Edits to an antibody Fv against the beta-catenin-like protein 1 N-terminal domain-containing protein from Protostomia

Target sequence: MVESEPDAEAMDEIGFKKLLLQFEKRVYKNQEMRIKYPDLPEKFMEAEIELNEIVHEMHVMATVPEHYQILVDLRSVQSLLQLISHDNTDISIAVIDLLQELTDPDILNENEDTVGVLVDALQS

Starting heavy and light chains, each numbered sequentially: VH: EVQLQQFGAELVKPGASVKISCKASGYTFLEYDIDWVKQSHGKSLEWIGDILPVSGLTVYNQKFKGKATLTVDKSSSTAYMELRSLTSEDTAIYYCARGEDDNFDHWGQGTSVTVSS VL: DIVMTQSPSSLSVSAGEKVTMSCKSSQSLKKKYSSNYGLAWYQQKPGQPPKLLISGASKRESGVPDRFTGSGSGTDFTLTISSVQAEDLAVYYCQNNYSAPNTFGAGTKLELK

Predicted complex (target, then binder):
């Protein structure tokens, strides 16, 4: 079978890091807005919409498991794990769905070493 | 108001290095990445890379890996770019910029770097 | 890298005329998981940094006059100035911010006759 056209967003190392940079920025912004305005959802709502959106965009990372080491190196695994207990269930569910896709058994079977690095980081 | 303050000019010799500053004010420095852009005289814009101050995470255009190094000083809300091994091809105006999803709605005034023997 | 091709390289028009300039990308700028296009337009006057006019191909930025309209989809994008004013004399750049590295077109220079 001739390979299908890769995703238009076929991601190299630079693109993977850029997406993580945007993710970490939105995590920090959401944390700061909730600290500053804990009882005023209208003040932190936009930051949570943006965070949820980037988590959905991160599903493209499953197409390039050879770059999963970057998630570990930049400590983004820890950021994702902290979001599992987020008060906004839309965000916590989106993160769980993302982690399930990144560790999909089909990807793991084809990429044991690289996905194994991610699985090991998740278990710690 | 959001401001990115750059200083106007650097004259440097070939082979030397230069370090350009970008002082941010009017917003929470840690919340936004800072991008750097090169513009040679009479030419278009080239993205060099960006840095996220809260983590120090950097992303570089492949063309500038080894040429540019991006850093921040959180205590002074200042971003820096060092250009090394300067040649005449590095003569340009260098901007720092900020914006959501690389829509750069705030720019410094630029630092002119001139490389001459 | 995504190549951004702008045309024409320069335009000379009279005040009040409608101007249209083109930006074409070497691949689609439509994000798969978003309704946005990764395309921005900038205005640059002599001795000044670029000024963001349009983001997301068509979203006019705050403070940008209504005469500026961004349009297009996929790989073909257009900036239109419905009635050119003297202060619109500048070079206009399009930018890919769909994927890294960010890349810019060579610019379209707008001059007044």

All structures and binding effects described here were predicted by computer, and none was measured in a laboratory.

1. The first mutant was heavy L30F/Y32R, with the starting design as the baseline. In CDR-H1, heavy L30 lay against target Y28, and heavy Y32 grazed target K25 and K29. With both edits adopted, the binder was predicted to bind far more loosely. F30 still rested on target Y28, while R32 found no stable partner. A positive charge close to those lysines may have been unwelcome, or the phenylalanine may have fitted poorly; the pairing left this open.

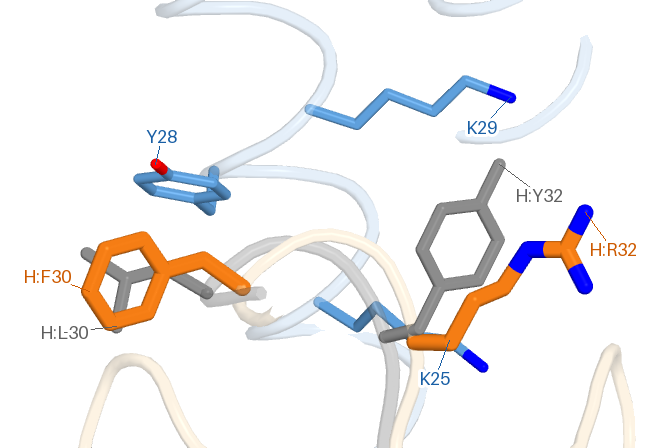
Heavy L30F/Y32R beside target K25, Y28 and K29, with old side chains gray, new ones orange and target residues blue. Dashes in these pictures mark polar contacts in a single prediction; a bond that most other predictions lack is treated as absent in the text.

2. Heavy D50E/L52I changed CDR-H2, where D50 formed a salt bridge with target K18 and L52 sat against target L21, E24 and K25. The computed effect on binding was strongly negative. The complex could not be placed reliably, so no new contacts could be read. Both edits preserved chemical class, which suggested that shape mattered here: glutamate reaches farther than aspartate, and isoleucine branches closer to the backbone than leucine.

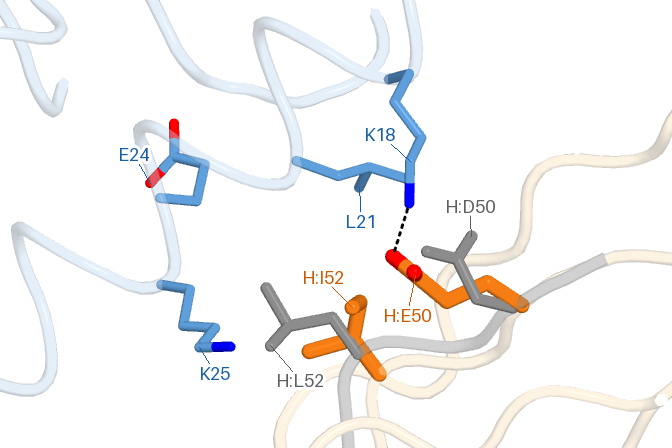
Heavy D50E/L52I with target K18, L21, E24 and K25.

3. Heavy L30F/D50I altered the leucine on target Y28 and the aspartate paired with target K18. As modeled, the mutant appeared to impair binding. F30 stayed on target Y28, and I50 met target L21 in place of the salt bridge. Heavy D33 lost target K18 and L21, and light A100 also lost K18, although light N102 gained a hydrogen bond to it. A branched hydrophobic side chain may have disturbed the lysine's surroundings, but L30F could also have contributed.

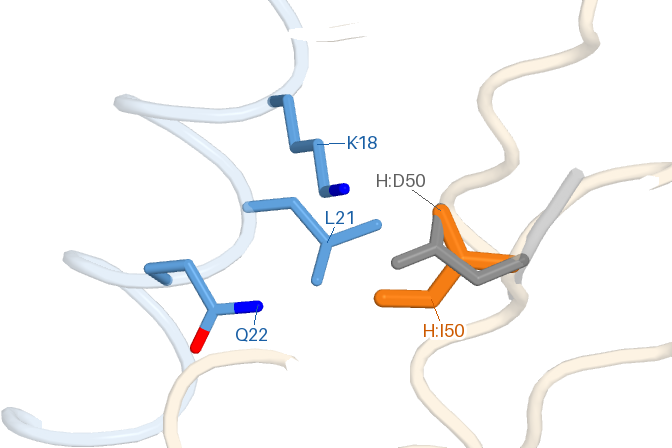
Heavy D50I with target K18, L21 and Q22.

4. Heavy E31Q/D50Y removed the charge from E31, which leaned on target Y28, and put an aromatic ring in place of the aspartate that bridged to target K18. Swapped into the baseline, the pair severely weakened predicted binding. No trustworthy arrangement of the complex emerged. Tyrosine may have been too large for the space beside target K18, and losing acidic groups may have reduced attraction to this lysine-rich helix.

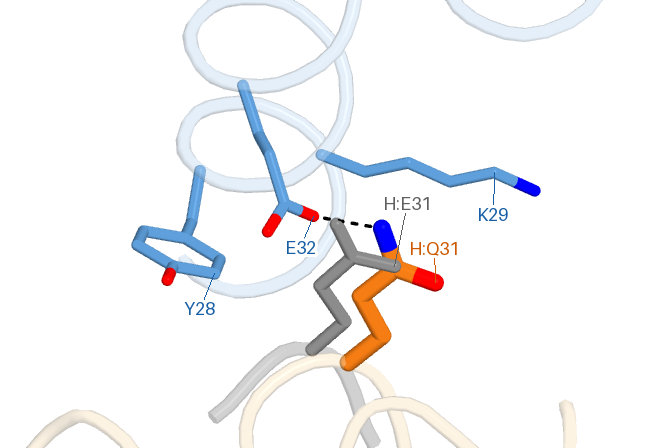
Heavy E31Q with target Y28, K29 and E32.

5. In heavy T58I/D101R, the old threonine only brushed target K17, while the old CDR-H3 aspartate held a salt bridge with target R26. Against the baseline, the mutant roughly tied on predicted affinity. I58 made no lasting contact. R101 formed a salt bridge with target E50 and backbone hydrogen bonds with target Q22 and K25, and heavy G99 gained a backbone bond to K25. Heavy D102 took over target R26, and both it and heavy D33 let go of target K18. With both charges available on the target, the loop seemed to have traded partners for little net change. Neither edit was kept.

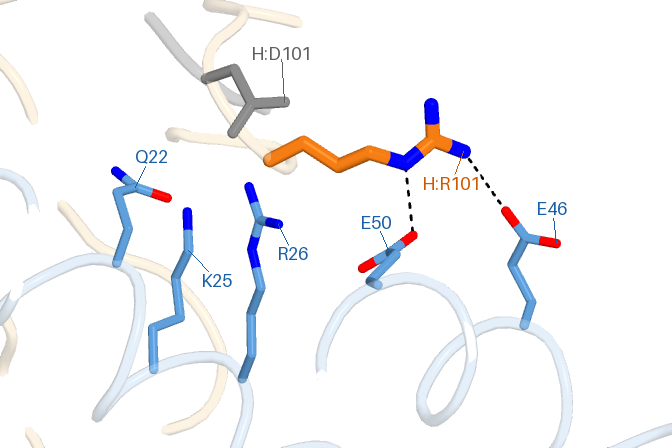
Heavy D101R with target Q22, K25, R26, E46 and E50.

6. Heavy E31Y/V59L replaced the glutamate on target Y28 and a CDR-H2 valine nestled among target I14, K17, K18 and L21. Predicted binding moved sharply downward. Y31 spread over target Y28, K29, E32 and M33 and hydrogen-bonded to E32, but L59 no longer reached target L21. Heavy D33 also lost L21, heavy L52 lost target E24, and heavy E100 lost its salt bridge with target K29. The larger side chains may have shifted the binder on the helix, gaining contact at the edge at the expense of the center.

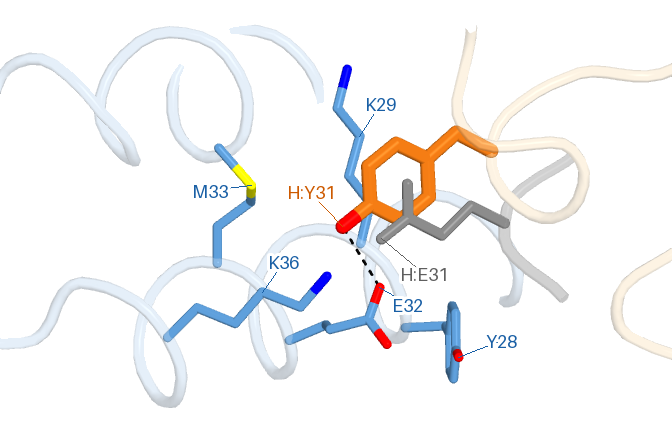
Heavy E31Y with target Y28, K29, E32, M33 and K36.

7. Heavy L57M/V59Q altered neighboring hydrophobic residues of CDR-H2. L57 touched target L21 and L74, and V59 covered target I14, K17, K18 and L21. With this pair in place, the binder was expected to hold the target much more loosely. Its position was too uncertain for contacts to be assigned. Both mutants with a longer side chain at heavy 59 had now fared badly, consistent with a snug site for valine, though neither tested that position alone.

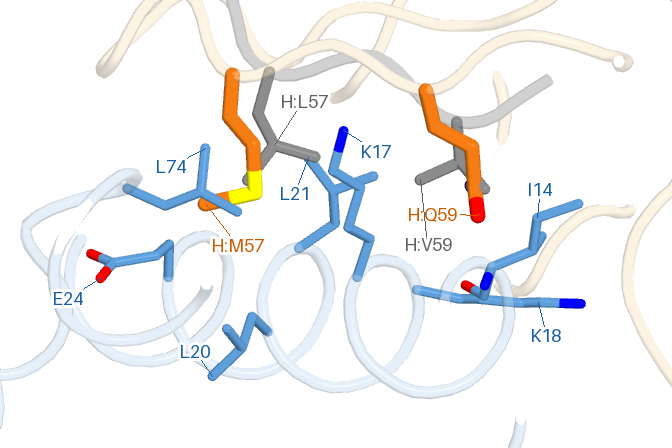
Heavy L57M/V59Q with target I14, K17, K18, L20, L21, E24 and L74.

8. Heavy E31P/L52M replaced the glutamate against target Y28 and the leucine against target L21, E24 and K25. The predicted effect on binding was strongly negative. The model gave no dependable binding geometry. Proline may have bent CDR-H1 unfavorably, and flexible methionine, like isoleucine earlier, may have failed to reproduce the fit of leucine. Their separate effects remained unknown.

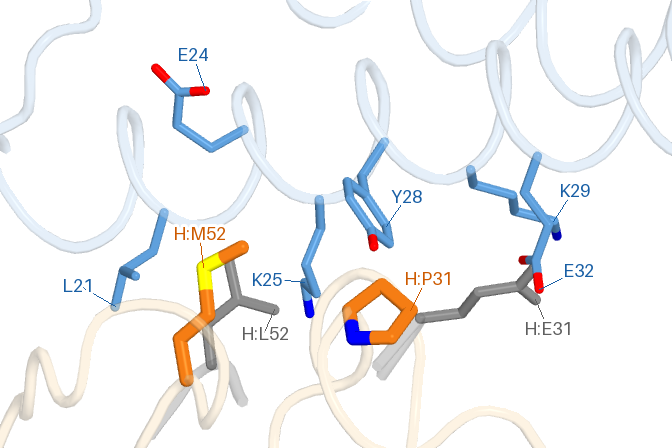
Heavy E31P/L52M with target L21, E24, K25, Y28, K29 and E32.

9. The next mutant combined heavy Y32F with light Y98T. The heavy tyrosine skimmed target K25 and K29, and the light one, in CDR-L3, had no regular contact with the target. In the model, these edits appeared to leave binding essentially unaffected. F32 just reached target K25, and T98 stayed out of contact. Neither the heavy hydroxyl nor the light ring seemed to matter much, and the baseline was retained.

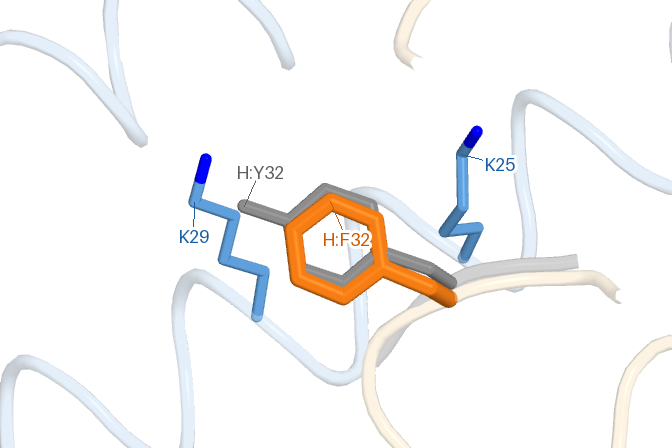
Heavy Y32F with target K25 and K29.

10. Heavy L30Y/D102E changed the leucine on target Y28 and a CDR-H3 aspartate that formed a salt bridge with target K18. Introduced into the baseline, the edits greatly impaired computed binding. Y30 lost stable contact with the target, and E102 lay against target K18 and Q22 without the salt bridge. Heavy E31 also left target Y28, and heavy E100 left target K29. Since heavy D102 had given up K18 in mutant 5 without an overall penalty, the loss of contact around target Y28 was perhaps the likelier cause.

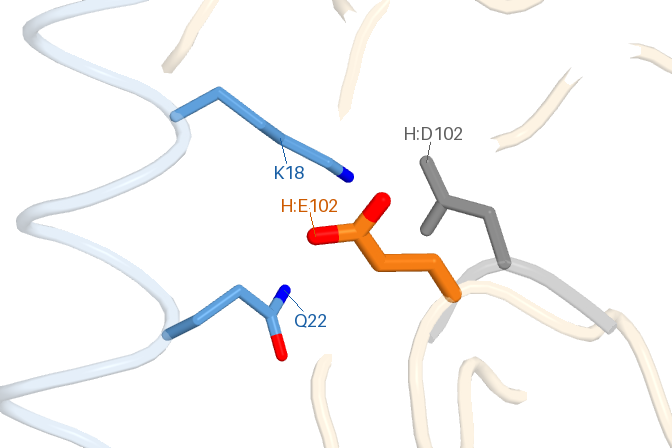
Heavy D102E with target K18 and Q22.

11. In heavy T28N/E100G, the old CDR-H1 threonine had no consistent target contact. The old CDR-H3 glutamate bridged to target K29 but also sat near the like charge of target E50. Against the baseline, this mutant won on predicted affinity. N28 lightly touched target Y28 and E32, and heavy G100 and G99 both made backbone hydrogen bonds to target K25. Light N102 gained a hydrogen bond to target K18, while heavy D33 and D102 lost their salt bridges to it, and heavy D101 now lay near target E50. Glycine may have let the loop settle against K25, although some charge repulsion remained and the asparagine could have shared the credit. Both edits entered the baseline.

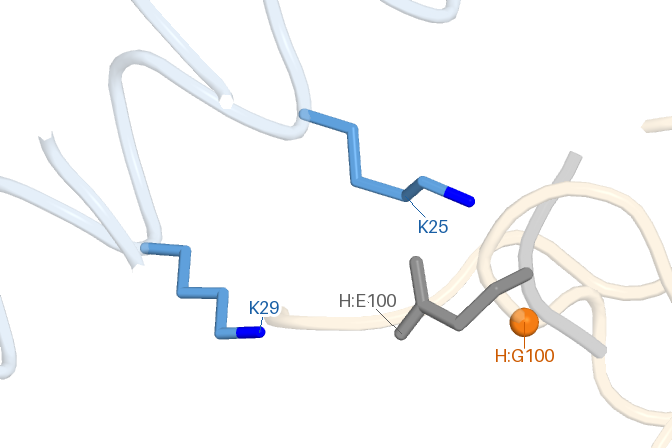
Heavy E100G with target K25 and K29.

12. Light K31R/Y98R changed a CDR-L1 lysine that only grazed target E57, together with the CDR-L3 tyrosine that had no stable partner. The predicted direction for binding was flat. R31 formed a salt bridge with target E57, R98 remained out of contact, and light N102 lost its hydrogen bond to target K18. The new bridge may have been offset by that loss, or worth little because water competes for exposed charges. The baseline stayed as it was.

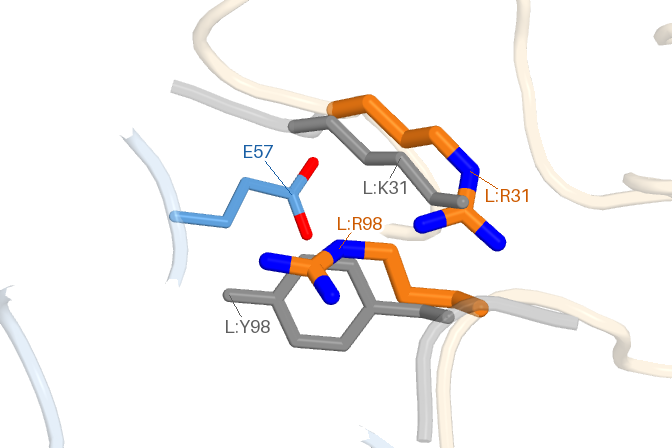
Light K31R/Y98R with target E57.

13. Heavy L57I was combined with light Y98R. The leucine lay on target L21 and L74, and the tyrosine made no steady contact. Once these edits were adopted, the binder was predicted to bind more tightly. I57 kept both target leucines and added target E24, while R98 again found no partner. Heavy N28 gained a hydrogen bond to target Y28 and heavy E31 reached target K29, though light N102 lost its bond to target K18. Compact, branched isoleucine may have fitted this patch better than leucine or methionine. It was the likelier contributor, since Y98R had also appeared in a tie, but it was never tested alone. Both edits were carried forward.

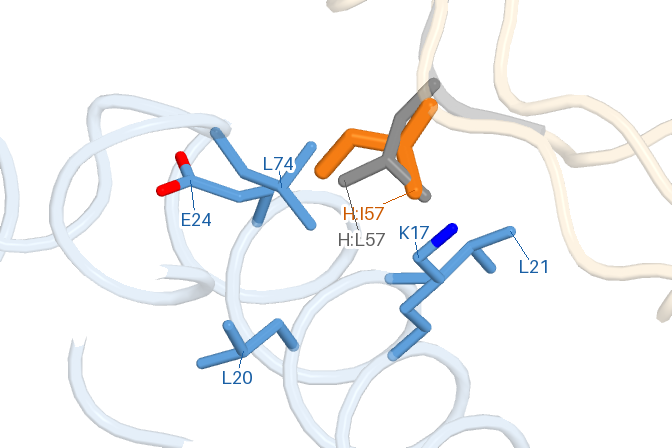
Heavy L57I with target K17, L20, L21, E24 and L74.

14. This mutant paired heavy G99E with light S34K. The glycine made a backbone hydrogen bond to target K25, and the CDR-L1 serine lay against target E53 and hydrogen-bonded to it. The computed effect on binding was about neutral. E99 kept the backbone bond and added a salt bridge with target K18, while K34 touched target E53 without the hydrogen bond. Heavy D33, D50 and D101 gained contacts with target Q22, L21 and R26, respectively, and light K31 was relieved of its like-charge approach to R26. Heavy N28, however, lost its bond to target Y28. Gains and losses apparently balanced, and neither edit was kept.

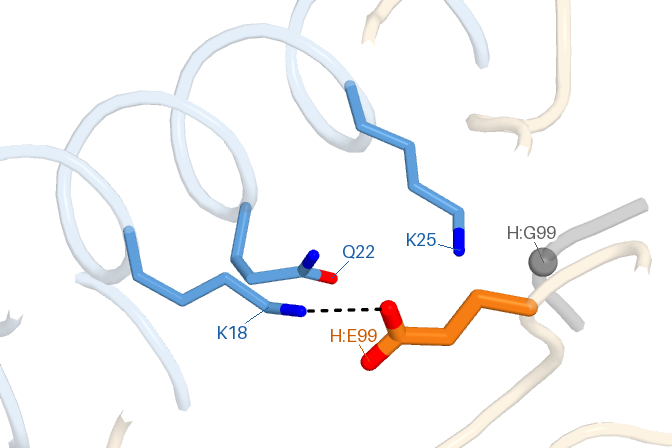
Heavy G99E with target K18, Q22 and K25.

15. Heavy Y32Q/D50A replaced the tyrosine at the fringe of target K25 and K29 and the aspartate bridging to target K18. When modeled, the pair seemed to leave binding much as before. Q32 brushed target K25, A50 brushed target L21, and light N102 regained its hydrogen bond to target K18. The salt bridge thus looked dispensable in this baseline, which was retained. Taken with the earlier glutamate, isoleucine and tyrosine mutants, the result suggested that size mattered more than charge at heavy 50.

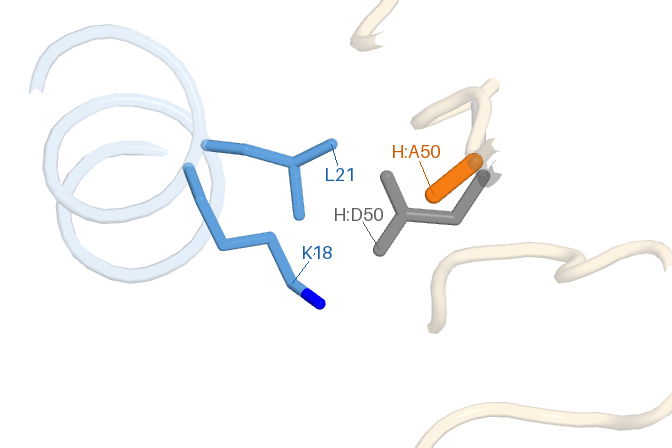
Heavy D50A with target K18 and L21.

16. Heavy L30P/G99S altered the leucine on target Y28 and the glycine whose backbone bonded to target K25. Placed in the baseline, these edits weakened predicted binding. P30 still met target Y28, but S99 made only slight contact with K25. Heavy D101 bridged to target R26, heavy D102 engaged target K18 and Q22, and the like-charge approaches of heavy D101 and light K31 disappeared. These favorable changes did not explain the decline. The lost backbone bond or a proline-stiffened CDR-H1 may have outweighed them.

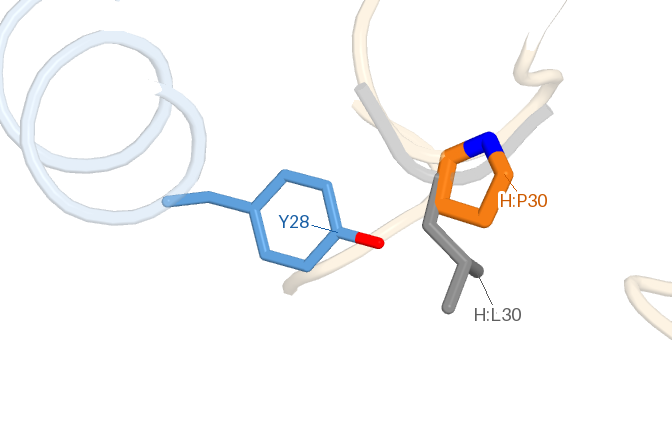
Heavy L30P with target Y28.

The best design overall was mutant 13, carrying heavy T28N/L57I/E100G and light Y98R. It was predicted to bind better than the starting design, and its interface was modeled with confidence.

Final sequences: VH: EVQLQQFGAELVKPGASVKISCKASGYNFLEYDIDWVKQSHGKSLEWIGDILPVSGITVYNQKFKGKATLTVDKSSSTAYMELRSLTSEDTAIYYCARGGDDNFDHWGQGTSVTVSS VL: DIVMTQSPSSLSVSAGEKVTMSCKSSQSLKKKYSSNYGLAWYQQKPGQPPKLLISGASKRESGVPDRFTGSGSGTDFTLTISSVQAEDLAVYYCQNNRSAPNTFGAGTKLELK

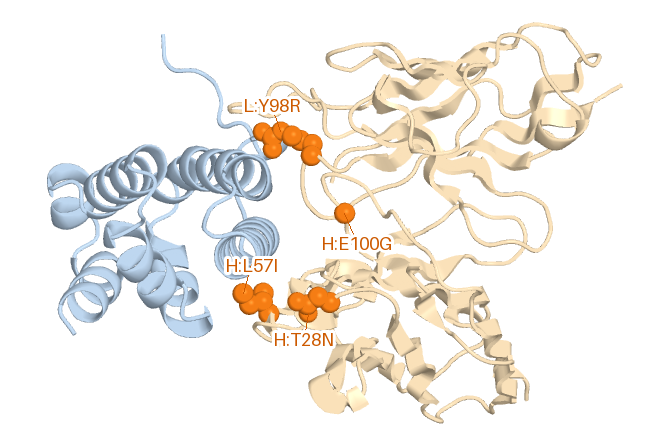
The whole final complex, with the target pale blue, the binder pale orange and side chains that differ from the start as orange spheres.

The predictions favored a close fit along the target helix running from I14 to E32, although paired edits made every single-position preference an inference. Around target L21, they favored aliphatic side chains of particular shapes: leucine at heavy 52, isoleucine at heavy 57 and valine at heavy 59. Target Y28 was best served by heavy L30, E31 and V54, with N28 hydrogen-bonding to it and to target E32. Target K25 took a salt bridge from heavy D33 and backbone hydrogen bonds from heavy G99 and G100, where glutamate was also tolerated at 99. Beside target K18, heavy 50 appeared to need a small residue, either aspartate or alanine. Light Y33 and S34 added contacts with target H56, E57 and E53, while light 98 accepted varied side chains and heavy 32 accepted uncharged ones.

The predictions argued against larger residues at heavy 50 and 59, aromatics or proline at heavy 30, and replacing heavy E31 or L52. Arginine at heavy 32, methionine at heavy 57, serine at heavy 99 and glutamate at heavy 102 each appeared only in a losing pair and warranted caution. New salt bridges brought no clear predicted gain, whereas the favored designs preserved the hydrophobic fit around target L21 and Y28 and brought the CDR-H3 backbone up to target K25.